The target is an SRPBCC domain-containing protein from Halobacteria.

Target sequence: MFIRAIHTERVVDAPPEAVWAVLTDLPSYGAWNPQVTAATGALEAGASVDLTLSYRGRERSLTARVTDVVPERRLQWVGTVADGWLFEGWHTFELHPLDDGRTRFVNRERVSGLLAPLVVRGDAAAGYEAMNRALAERVERADG

Starting binder sequence: QDYYPFRIRLFDENTGKYYYVTLYLPKEDVEDFSDEEFEEIREEYRKVFKENPEKFKKVFGLK

Folding the sequences together gives this model.
């Protein structure tokens, strides 16, 4: 079975609590998030989050299960299609406080399944980086 | 939208039947794939099919 990994990082000019507030405000995702246009559910381990993903003008729905929540530090969920046969994505967000009060935001995903080599390719990081930029812009504007 | 029809021929050893799966991939998503990369994907699909043909048929809607 295919496996692919994406790892992106961005320094955000805001403390982890400000980044966390934007990241966990699921109802507002449509206002800033270029790849996840809607998100609903509870951010508690074992709970479900329904995601609407936008890819090249097409929207797709995916139910993810929240696997880890560490306030102001880490959020992880797993999305599956056909019990992981077609797709299983472990998506992890990490917030690392820096000495100067800023946050090193990590956005990473491990994708497995029959669709992995078709949905995760050479420039796959670009979409994650776009989310990181949009998150940073929203957080930094609000932190002013 | 331009699509690349990515076709995979599968052989069911239990019945002697051939099945075909066609994935319509956006051309921009696969324009940098080599023939070897496409064939590696086909071989993995064939391996997964051989290991569990009945589940594969259900997932892909094959009869």
């Amino acid at each position: 079975m295919f496996i692919r990994a994406i790892h992106t990082e961005r320094v955000v000019d805001a403390p982890p609590e400000a980044v966390w507030a934007v990241l966990t405000d699921l109802p507002s995702y449509g206002a800033w998030n270029p790849q996840v246009t809607a998100a609903t559910g509870a951010l508690e381990a074992g709970a479900s989050v329904d995601l609407t993903l936008s890819y090249r003008g097409r929207e797709r729905s995916l139910t993810a299960r929240v696997t880890d929540v560490v306030p102001e530090r880490r959020l992880q969920w797993v999305g599956t299609v056909a019990d992981g046969w077609l797709f299983e994505g472990w998506h992890t967000f990490e917030l690392h406080p820096l000495d100067d009060g800023r946050t090193r935001f990590v956005n990473r995903e491990r994708v497995s399944g029959l669709l992995a080599p078709l949905v995760v390719r050479g420039d796959a990081a670009a979409g994650y980086e776009a989310m990181n930029r949009a998150l940073a812009e929203r957080v930094e504007r609000a932190d002013g | 939208q331009d699509y690349y029809p990515f076709r995979i021929r599968l052989f069911d050893e239990n019945t002697g039947k051939y099945y075909y799966v066609t994935l319509y991939l956006p051309k921009e998503d696969v324009e940098d794939f080599s023939d070897e990369e496409f064939e590696e994907i086909r071989e993995e699909y064939r391996k997964v099919f051989k290991e569990n043909p009945e589940k594969f048929k259900k997932v892909f809607g094959l009869k």

Every structure here, and every gain, loss or lack of change in binding, is a computational estimate rather than a measurement.

Looking at p.Glu28His/p.Asp29Tyr today, with the starting binder as the template. Predicted call: reduces binding. In the binder's first helix, Asp29 forms salt bridges with target Arg56 and Arg121, which binder Glu28 only grazes. The variant cannot be placed reliably on the target. Removing acids beside these arginines is a plausible cause, though neither substitution is tested alone.

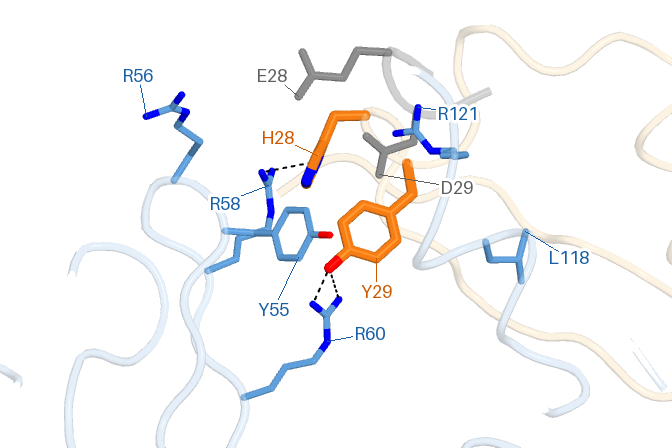
Binder p.Glu28His/p.Asp29Tyr, with old side chains in gray, new ones in orange, and target residues including Arg56, Arg58 and Arg121 in blue. Dashes in these pictures mark polar contacts in a single prediction; the description keeps to bonds found in a majority of the models.

Variant p.Ile41Val, assessed against the target: a predicted loss in affinity. Ile41, in the binder's second helix, rests against target Phe2 and Pro117. With valine, no dependable binding arrangement emerges. Valine is one carbon smaller, so it may fill this hydrophobic patch less completely.

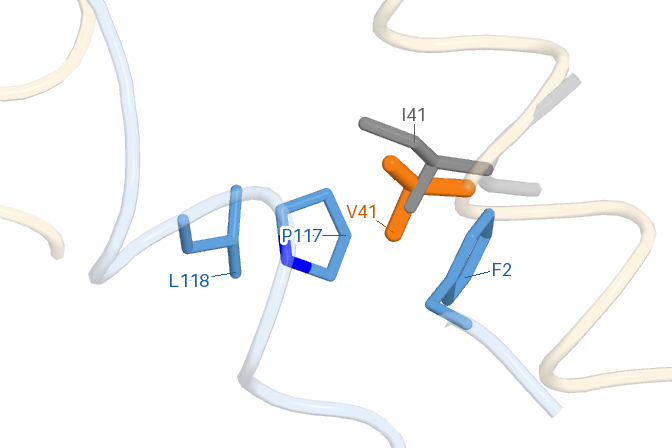
Binder p.Ile41Val with target Phe2, Pro117 and Leu118.

When p.Phe33Tyr/p.Glu44Leu is introduced into the template, predicted binding holds steady. Binder loop residue 33 stays against target Arg121 and trades its contact with Leu118 for a hydrogen bond to the Pro117 backbone. In the second helix, residue 44 gives up its hydrogen bond to the target Met1 backbone, keeps Phe2 and adds Leu114, while binder Tyr45 loses Phe2. These exchanges may cancel out, and neither substitution is kept.

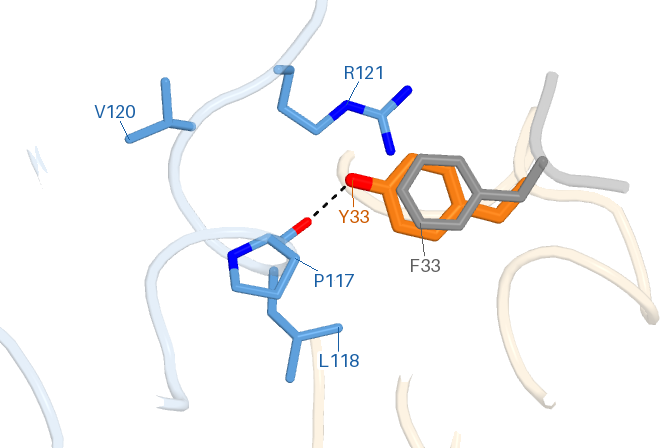
Binder p.Phe33Tyr with target Pro117, Leu118, Val120 and Arg121.

In the model, p.Lys55Trp appears highly detrimental to binding. Lys55, in the binder's third helix, lies against target Trp85, whereas the variant's placement is uncertain. Lysine's flexible hydrocarbon stem can settle along an aromatic ring, and a rigid, bulky indole may not fit the same space.

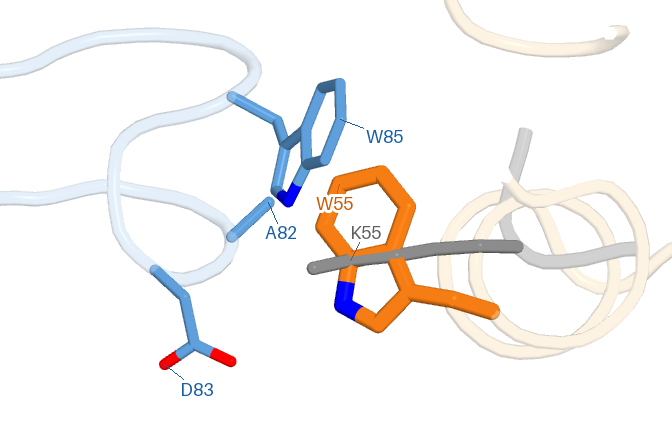
Binder p.Lys55Trp with target Ala82, Asp83 and Trp85.

Looking at p.Val30Thr today. Predicted call: greatly enhances binding. This residue in the binder's first helix only brushes target Arg121, both before and after. Threonine keeps valine's branched shape and replaces a methyl with a hydroxyl, but the contacts do not explain the gain. This design becomes the template.

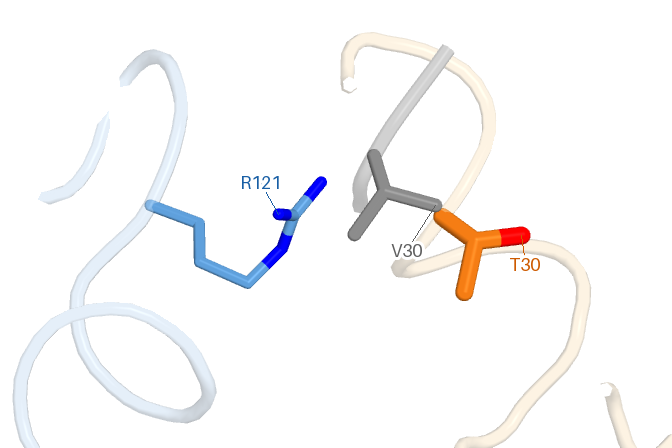
Binder p.Val30Thr with target Arg121.

Variant p.Ile41Val/p.Val59Glu, assessed against the target: a large loss in computed affinity. In the template, Ile41 meets target Phe2 and Pro117, and Val59 in the third helix meets target Ala82 and Leu86. The variant yields no trustworthy complex. It shrinks one hydrophobic contact residue and puts a charge in place of another, and either could contribute.

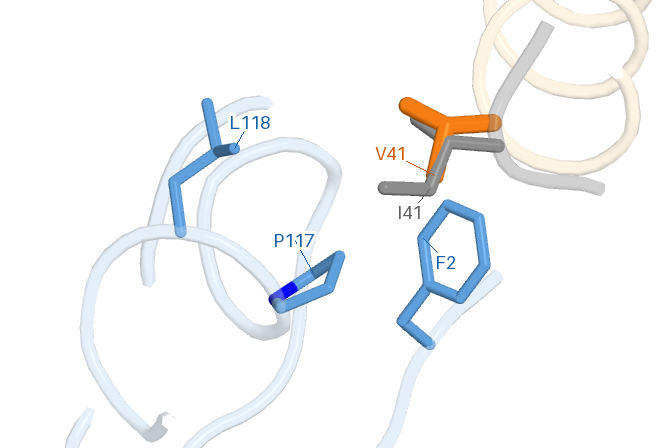
Binder p.Ile41Val beside target Phe2, Pro117 and Leu118.

When p.Tyr3Glu is introduced into the template, modelled binding stays about the same. Position 3, on the binder's first strand, makes no lasting target contact with either side chain. Elsewhere, binder Asp29 swaps a backbone hydrogen bond to target Arg121 for a salt bridge, binder Asp32 picks up target Gly122, and binder Glu28 loses its backbone hydrogen bond to target Arg56. The template keeps Tyr3.

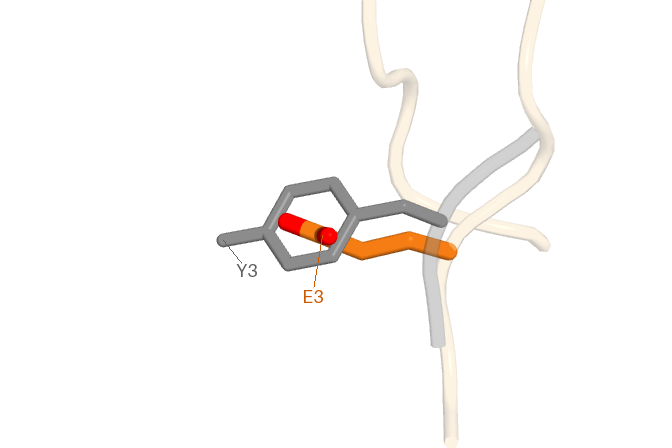
Binder p.Tyr3Glu, with no target residue near enough to draw.

The substitution p.Leu23Gln appears detrimental to predicted binding. On the binder's second strand, Leu23 skims target Leu115 and Leu118, while glutamine sits more firmly against Leu118. Binder Asp32 and Glu37 gain interactions with target Arg121, but binder Glu28 and Asp29 lose their backbone hydrogen bonds to the target. A polar amide may be a poor neighbour for these leucines, even when it makes more contact.

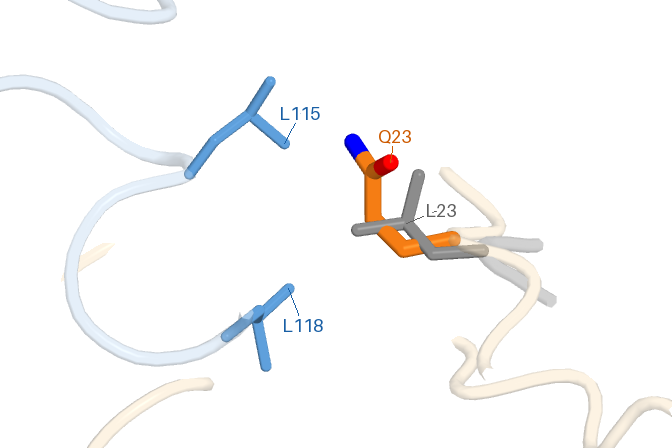
Binder p.Leu23Gln with target Leu115 and Leu118.

Looking at p.Asp29Asn/p.Asp32Glu today. Predicted call: reduces binding. In this template, Asp29 forms salt bridges with target Arg56 and Arg58; asparagine instead hydrogen-bonds to Arg56 and Arg121. Binder loop residue 32 keeps its bridge to Arg121 and adds one to Arg56, while binder Glu28 loses its backbone hydrogen bond to Arg56. The added bridge may not make up for the charge lost at 29, although the two effects cannot be separated.

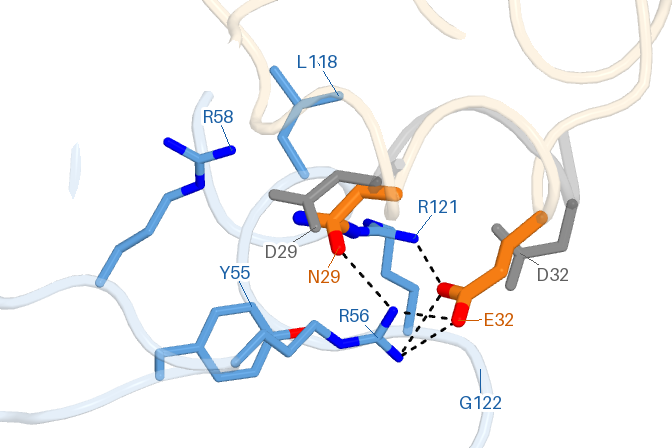
Binder p.Asp29Asn/p.Asp32Glu with target residues including Arg56, Arg58 and Arg121.

Variant p.Glu44Arg, assessed against the target: a loss in predicted affinity. Arginine preserves the contact with target Phe2 but not the hydrogen bond to the Met1 backbone. Binder Glu28 and Asp29 lose backbone hydrogen bonds, while Asp29 gains a salt bridge to target Arg121 and binder Phe33 reaches target Pro117. The earlier design containing Leu44 also lacks the Met1 bond at no net cost, so positive charge near the start of the target chain may be part of the problem.

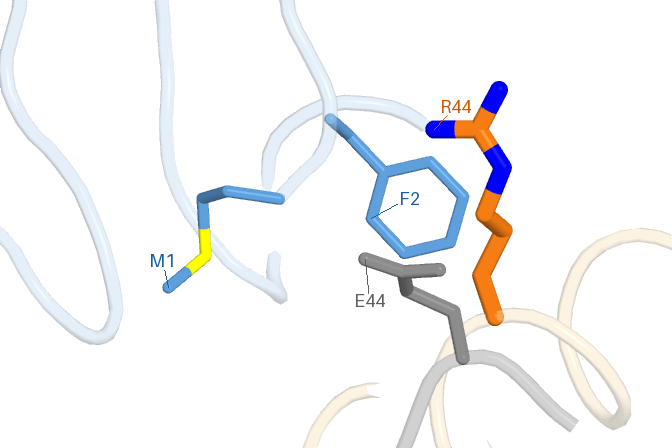
Binder p.Glu44Arg with target Met1 and Phe2.

When p.Phe33Ile/p.Glu43Arg is introduced into the template, predicted binding improves. Binder residue 33 lets go of target Leu118 but stays against Arg121, and residue 43, in the second helix, has no persistent target contact in either form. Binder Ile41 now reaches Leu118, binder Phe56 reaches target Leu114, and binder Glu37 bridges to Arg121, though Asp29 loses its backbone hydrogen bond there. A smaller loop residue might let its neighbours settle closer, but the credit belongs to the pair. Both enter the template.

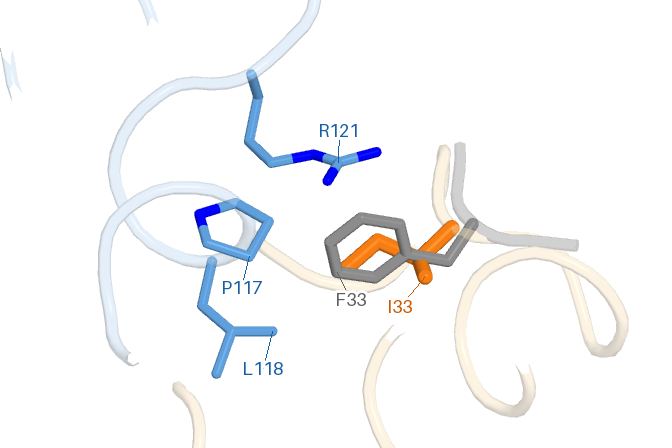
Binder p.Phe33Ile with target Pro117, Leu118 and Arg121.

The pair p.Ile33Leu/p.Ile41Asn appears severely detrimental to modelled binding. In the template, Ile33 leans on target Arg121 and Ile41 spans target Phe2, Pro117 and Leu118. The variant's position is too uncertain to assign contacts. A polar asparagine facing that hydrophobic patch seems the likelier cause, but the leucine may also contribute.

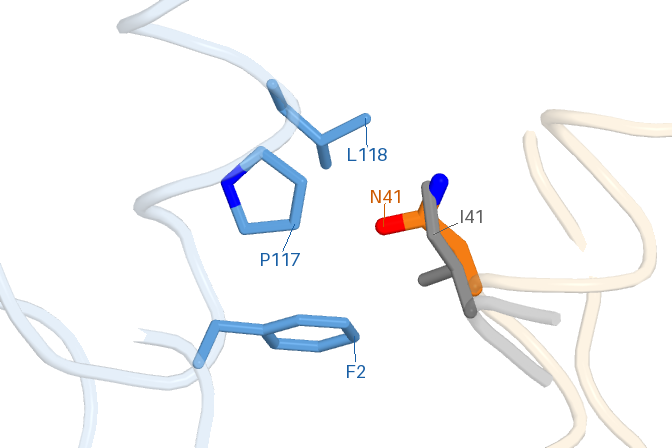
Binder p.Ile41Asn with target Phe2, Pro117 and Leu118.

Looking at p.Pro26Gln/p.Asp29Gln today. Predicted call: sharply reduces binding. Pro26, on the binder's second strand, rests against target Arg58, whereas glutamine only grazes Arg56 and Arg58. Binder residue 29 exchanges its salt bridges to those arginines for a hydrogen bond to the target Leu118 backbone. Binder Glu28 also loses its bonds to both arginines, and binder Phe56 leaves target Leu114. A new hydrogen bond from binder Asp32 to the target Gly122 backbone seems poor compensation for the disrupted charge network.

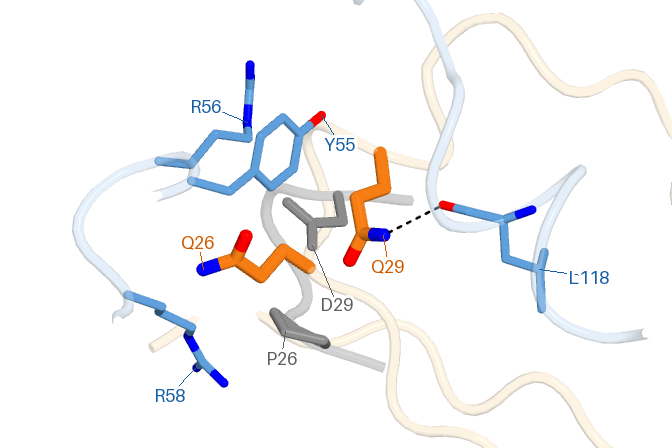
Binder p.Pro26Gln/p.Asp29Gln with target Tyr55, Arg56, Arg58 and Leu118.

Variant p.Tyr3Glu, assessed on the current template: a loss in computed affinity. Binder Tyr3 has no stable target contact, but glutamate lightly touches target Arg58, and binder Asp29 loses its salt bridge to that residue. The new acid may compete for the arginine. The same substitution is neutral on the earlier template, where it makes no lasting contact, so its effect seems to depend on the surrounding sequence.

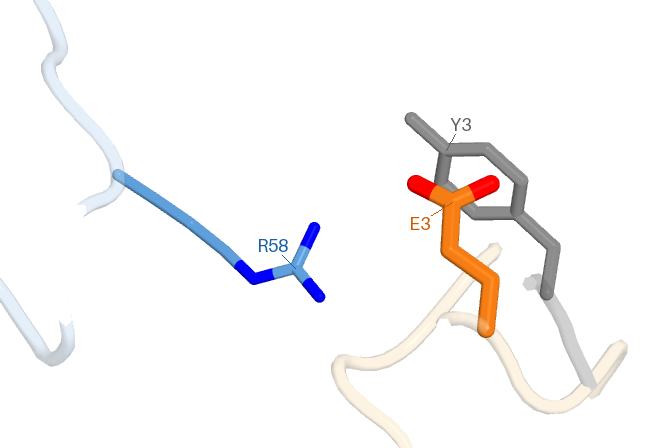
Binder p.Tyr3Glu with target Arg58.

When p.Lys55Ala is introduced into the template, predicted binding declines. Alanine still touches target Trp85, and binder Asp29 gains some packing against target Arg56. A lone methyl probably covers less of the ring than lysine does. Together with the tryptophan result, this suggests that a long, slender side chain suits position 55.

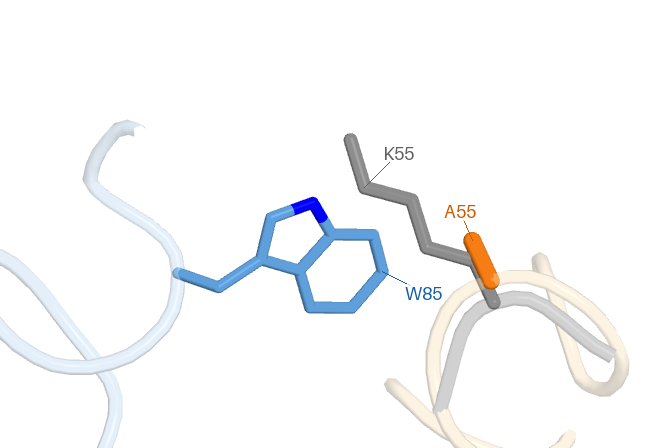
Binder p.Lys55Ala with target Trp85.

On this template, p.Ile41Val appears strongly detrimental to computed binding. Valine retains target Phe2 and Pro117 but no longer reaches Leu118. Since binder residue 33 has already given up its own Leu118 contact, isoleucine's extra carbon may matter more here than in the starting design.

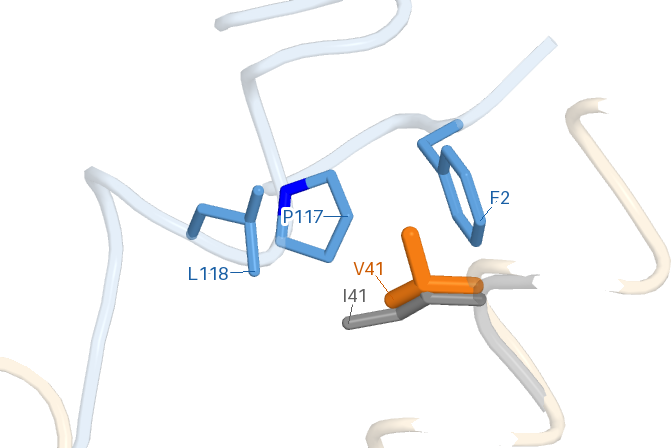
Binder p.Ile41Val alongside target Phe2, Pro117 and Leu118.

Looking at p.Asp32Met today. Predicted call: reduces binding. The binder loop's salt bridge to target Arg121 gives way to simple packing. Binder Asp29 gains packing and a bridge to that arginine, but binder Glu37 loses its bridge, and binder Phe56 loses target Leu114. An acid at 32 may help hold Arg121 where the rest of the binder can best engage it.

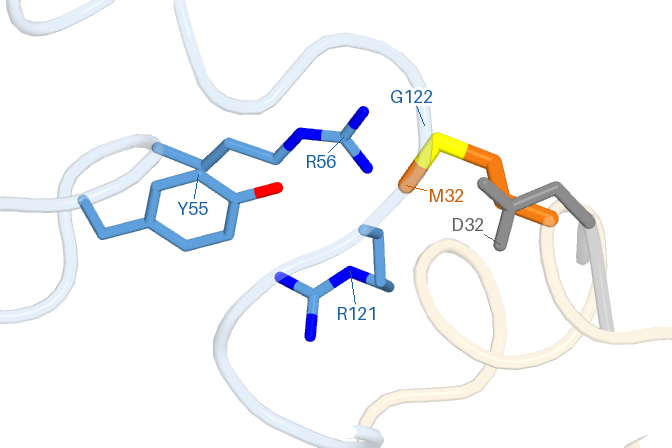
Binder p.Asp32Met with target Tyr55, Arg56, Arg121 and Gly122.

Variant p.Tyr45Trp, assessed against the target: a gain in predicted affinity. In the binder's second helix, Tyr45 contacts target Phe2 and Leu114 and hydrogen-bonds to the Leu114 backbone. Tryptophan keeps both Leu114 interactions and exchanges Phe2 for target Leu86 and Leu115. Binder Glu40 now meets Phe2, and binder Glu44 adds packing against target Met1 and Leu114. Binder Val48 and Asn52 lose target Trp85, and binder Val59 loses Leu86. The larger ring probably covers the leucine cluster better while still donating a hydrogen bond, and the substitution is kept.

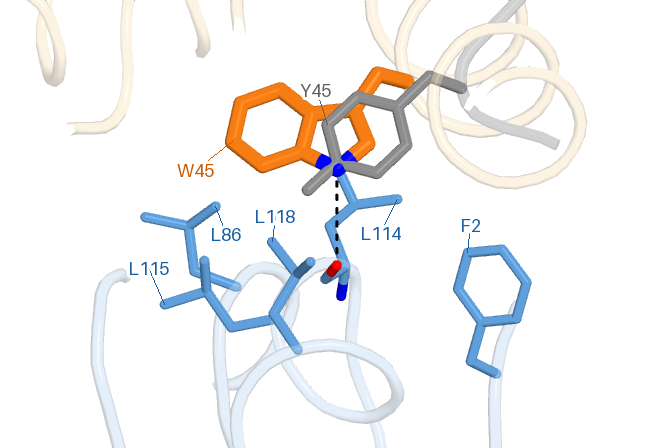
Binder p.Tyr45Trp with target Phe2, Leu86, Leu114, Leu115 and Leu118.

The best design overall is p.Val30Thr/p.Phe33Ile/p.Glu43Arg/p.Tyr45Trp. It is predicted to bind far better than the starting binder, and its interface is modelled with confidence.

Final binder sequence: QDYYPFRIRLFDENTGKYYYVTLYLPKEDTEDISDEEFEEIRREWRKVFKENPEKFKKVFGLK

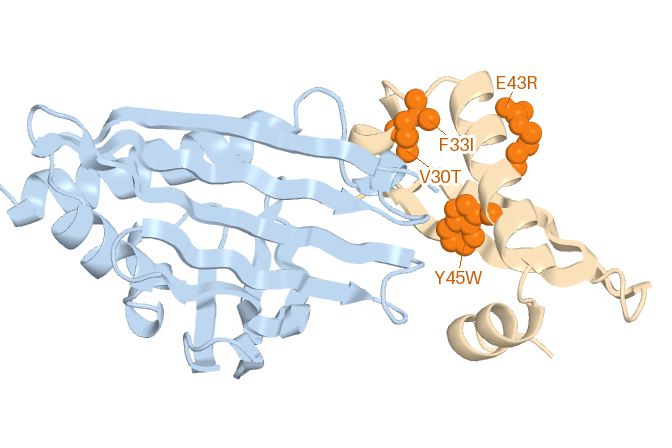
The whole final complex, with the target in pale blue, the binder in pale orange, and side chains that differ from the start as orange spheres.

The predictions favor a binder that fits the target's hydrophobic surface closely and offers acids to its arginines. On the hydrophobic side, they favor isoleucine at binder position 41, reaching target Phe2, Pro117 and Leu118, and tryptophan at 45, covering target Leu86, Leu114 and Leu115. Binder Phe6, Leu25, Val48 and Phe60 extend this surface, while binder Lys55, Phe56 and Val59 meet target Trp85.

On the charged side, binder Glu28 and Asp29 engage target Arg56 and Arg58, supported by binder Pro26, and binder Asp32 and Glu37 pair with target Arg121. The predictions also favor Thr30 in the binder, for reasons the contacts do not reveal, and Ile33 with Arg43 as a pair.

They disfavor shrinking binder position 41, placing a polar amide at 23, replacing Lys55 with something tiny or bulky, removing the acid at 32, making 44 positive or, in the later template, making 3 acidic. Every design that removes the charge at 29 is also predicted to bind worse, though each carries a second substitution.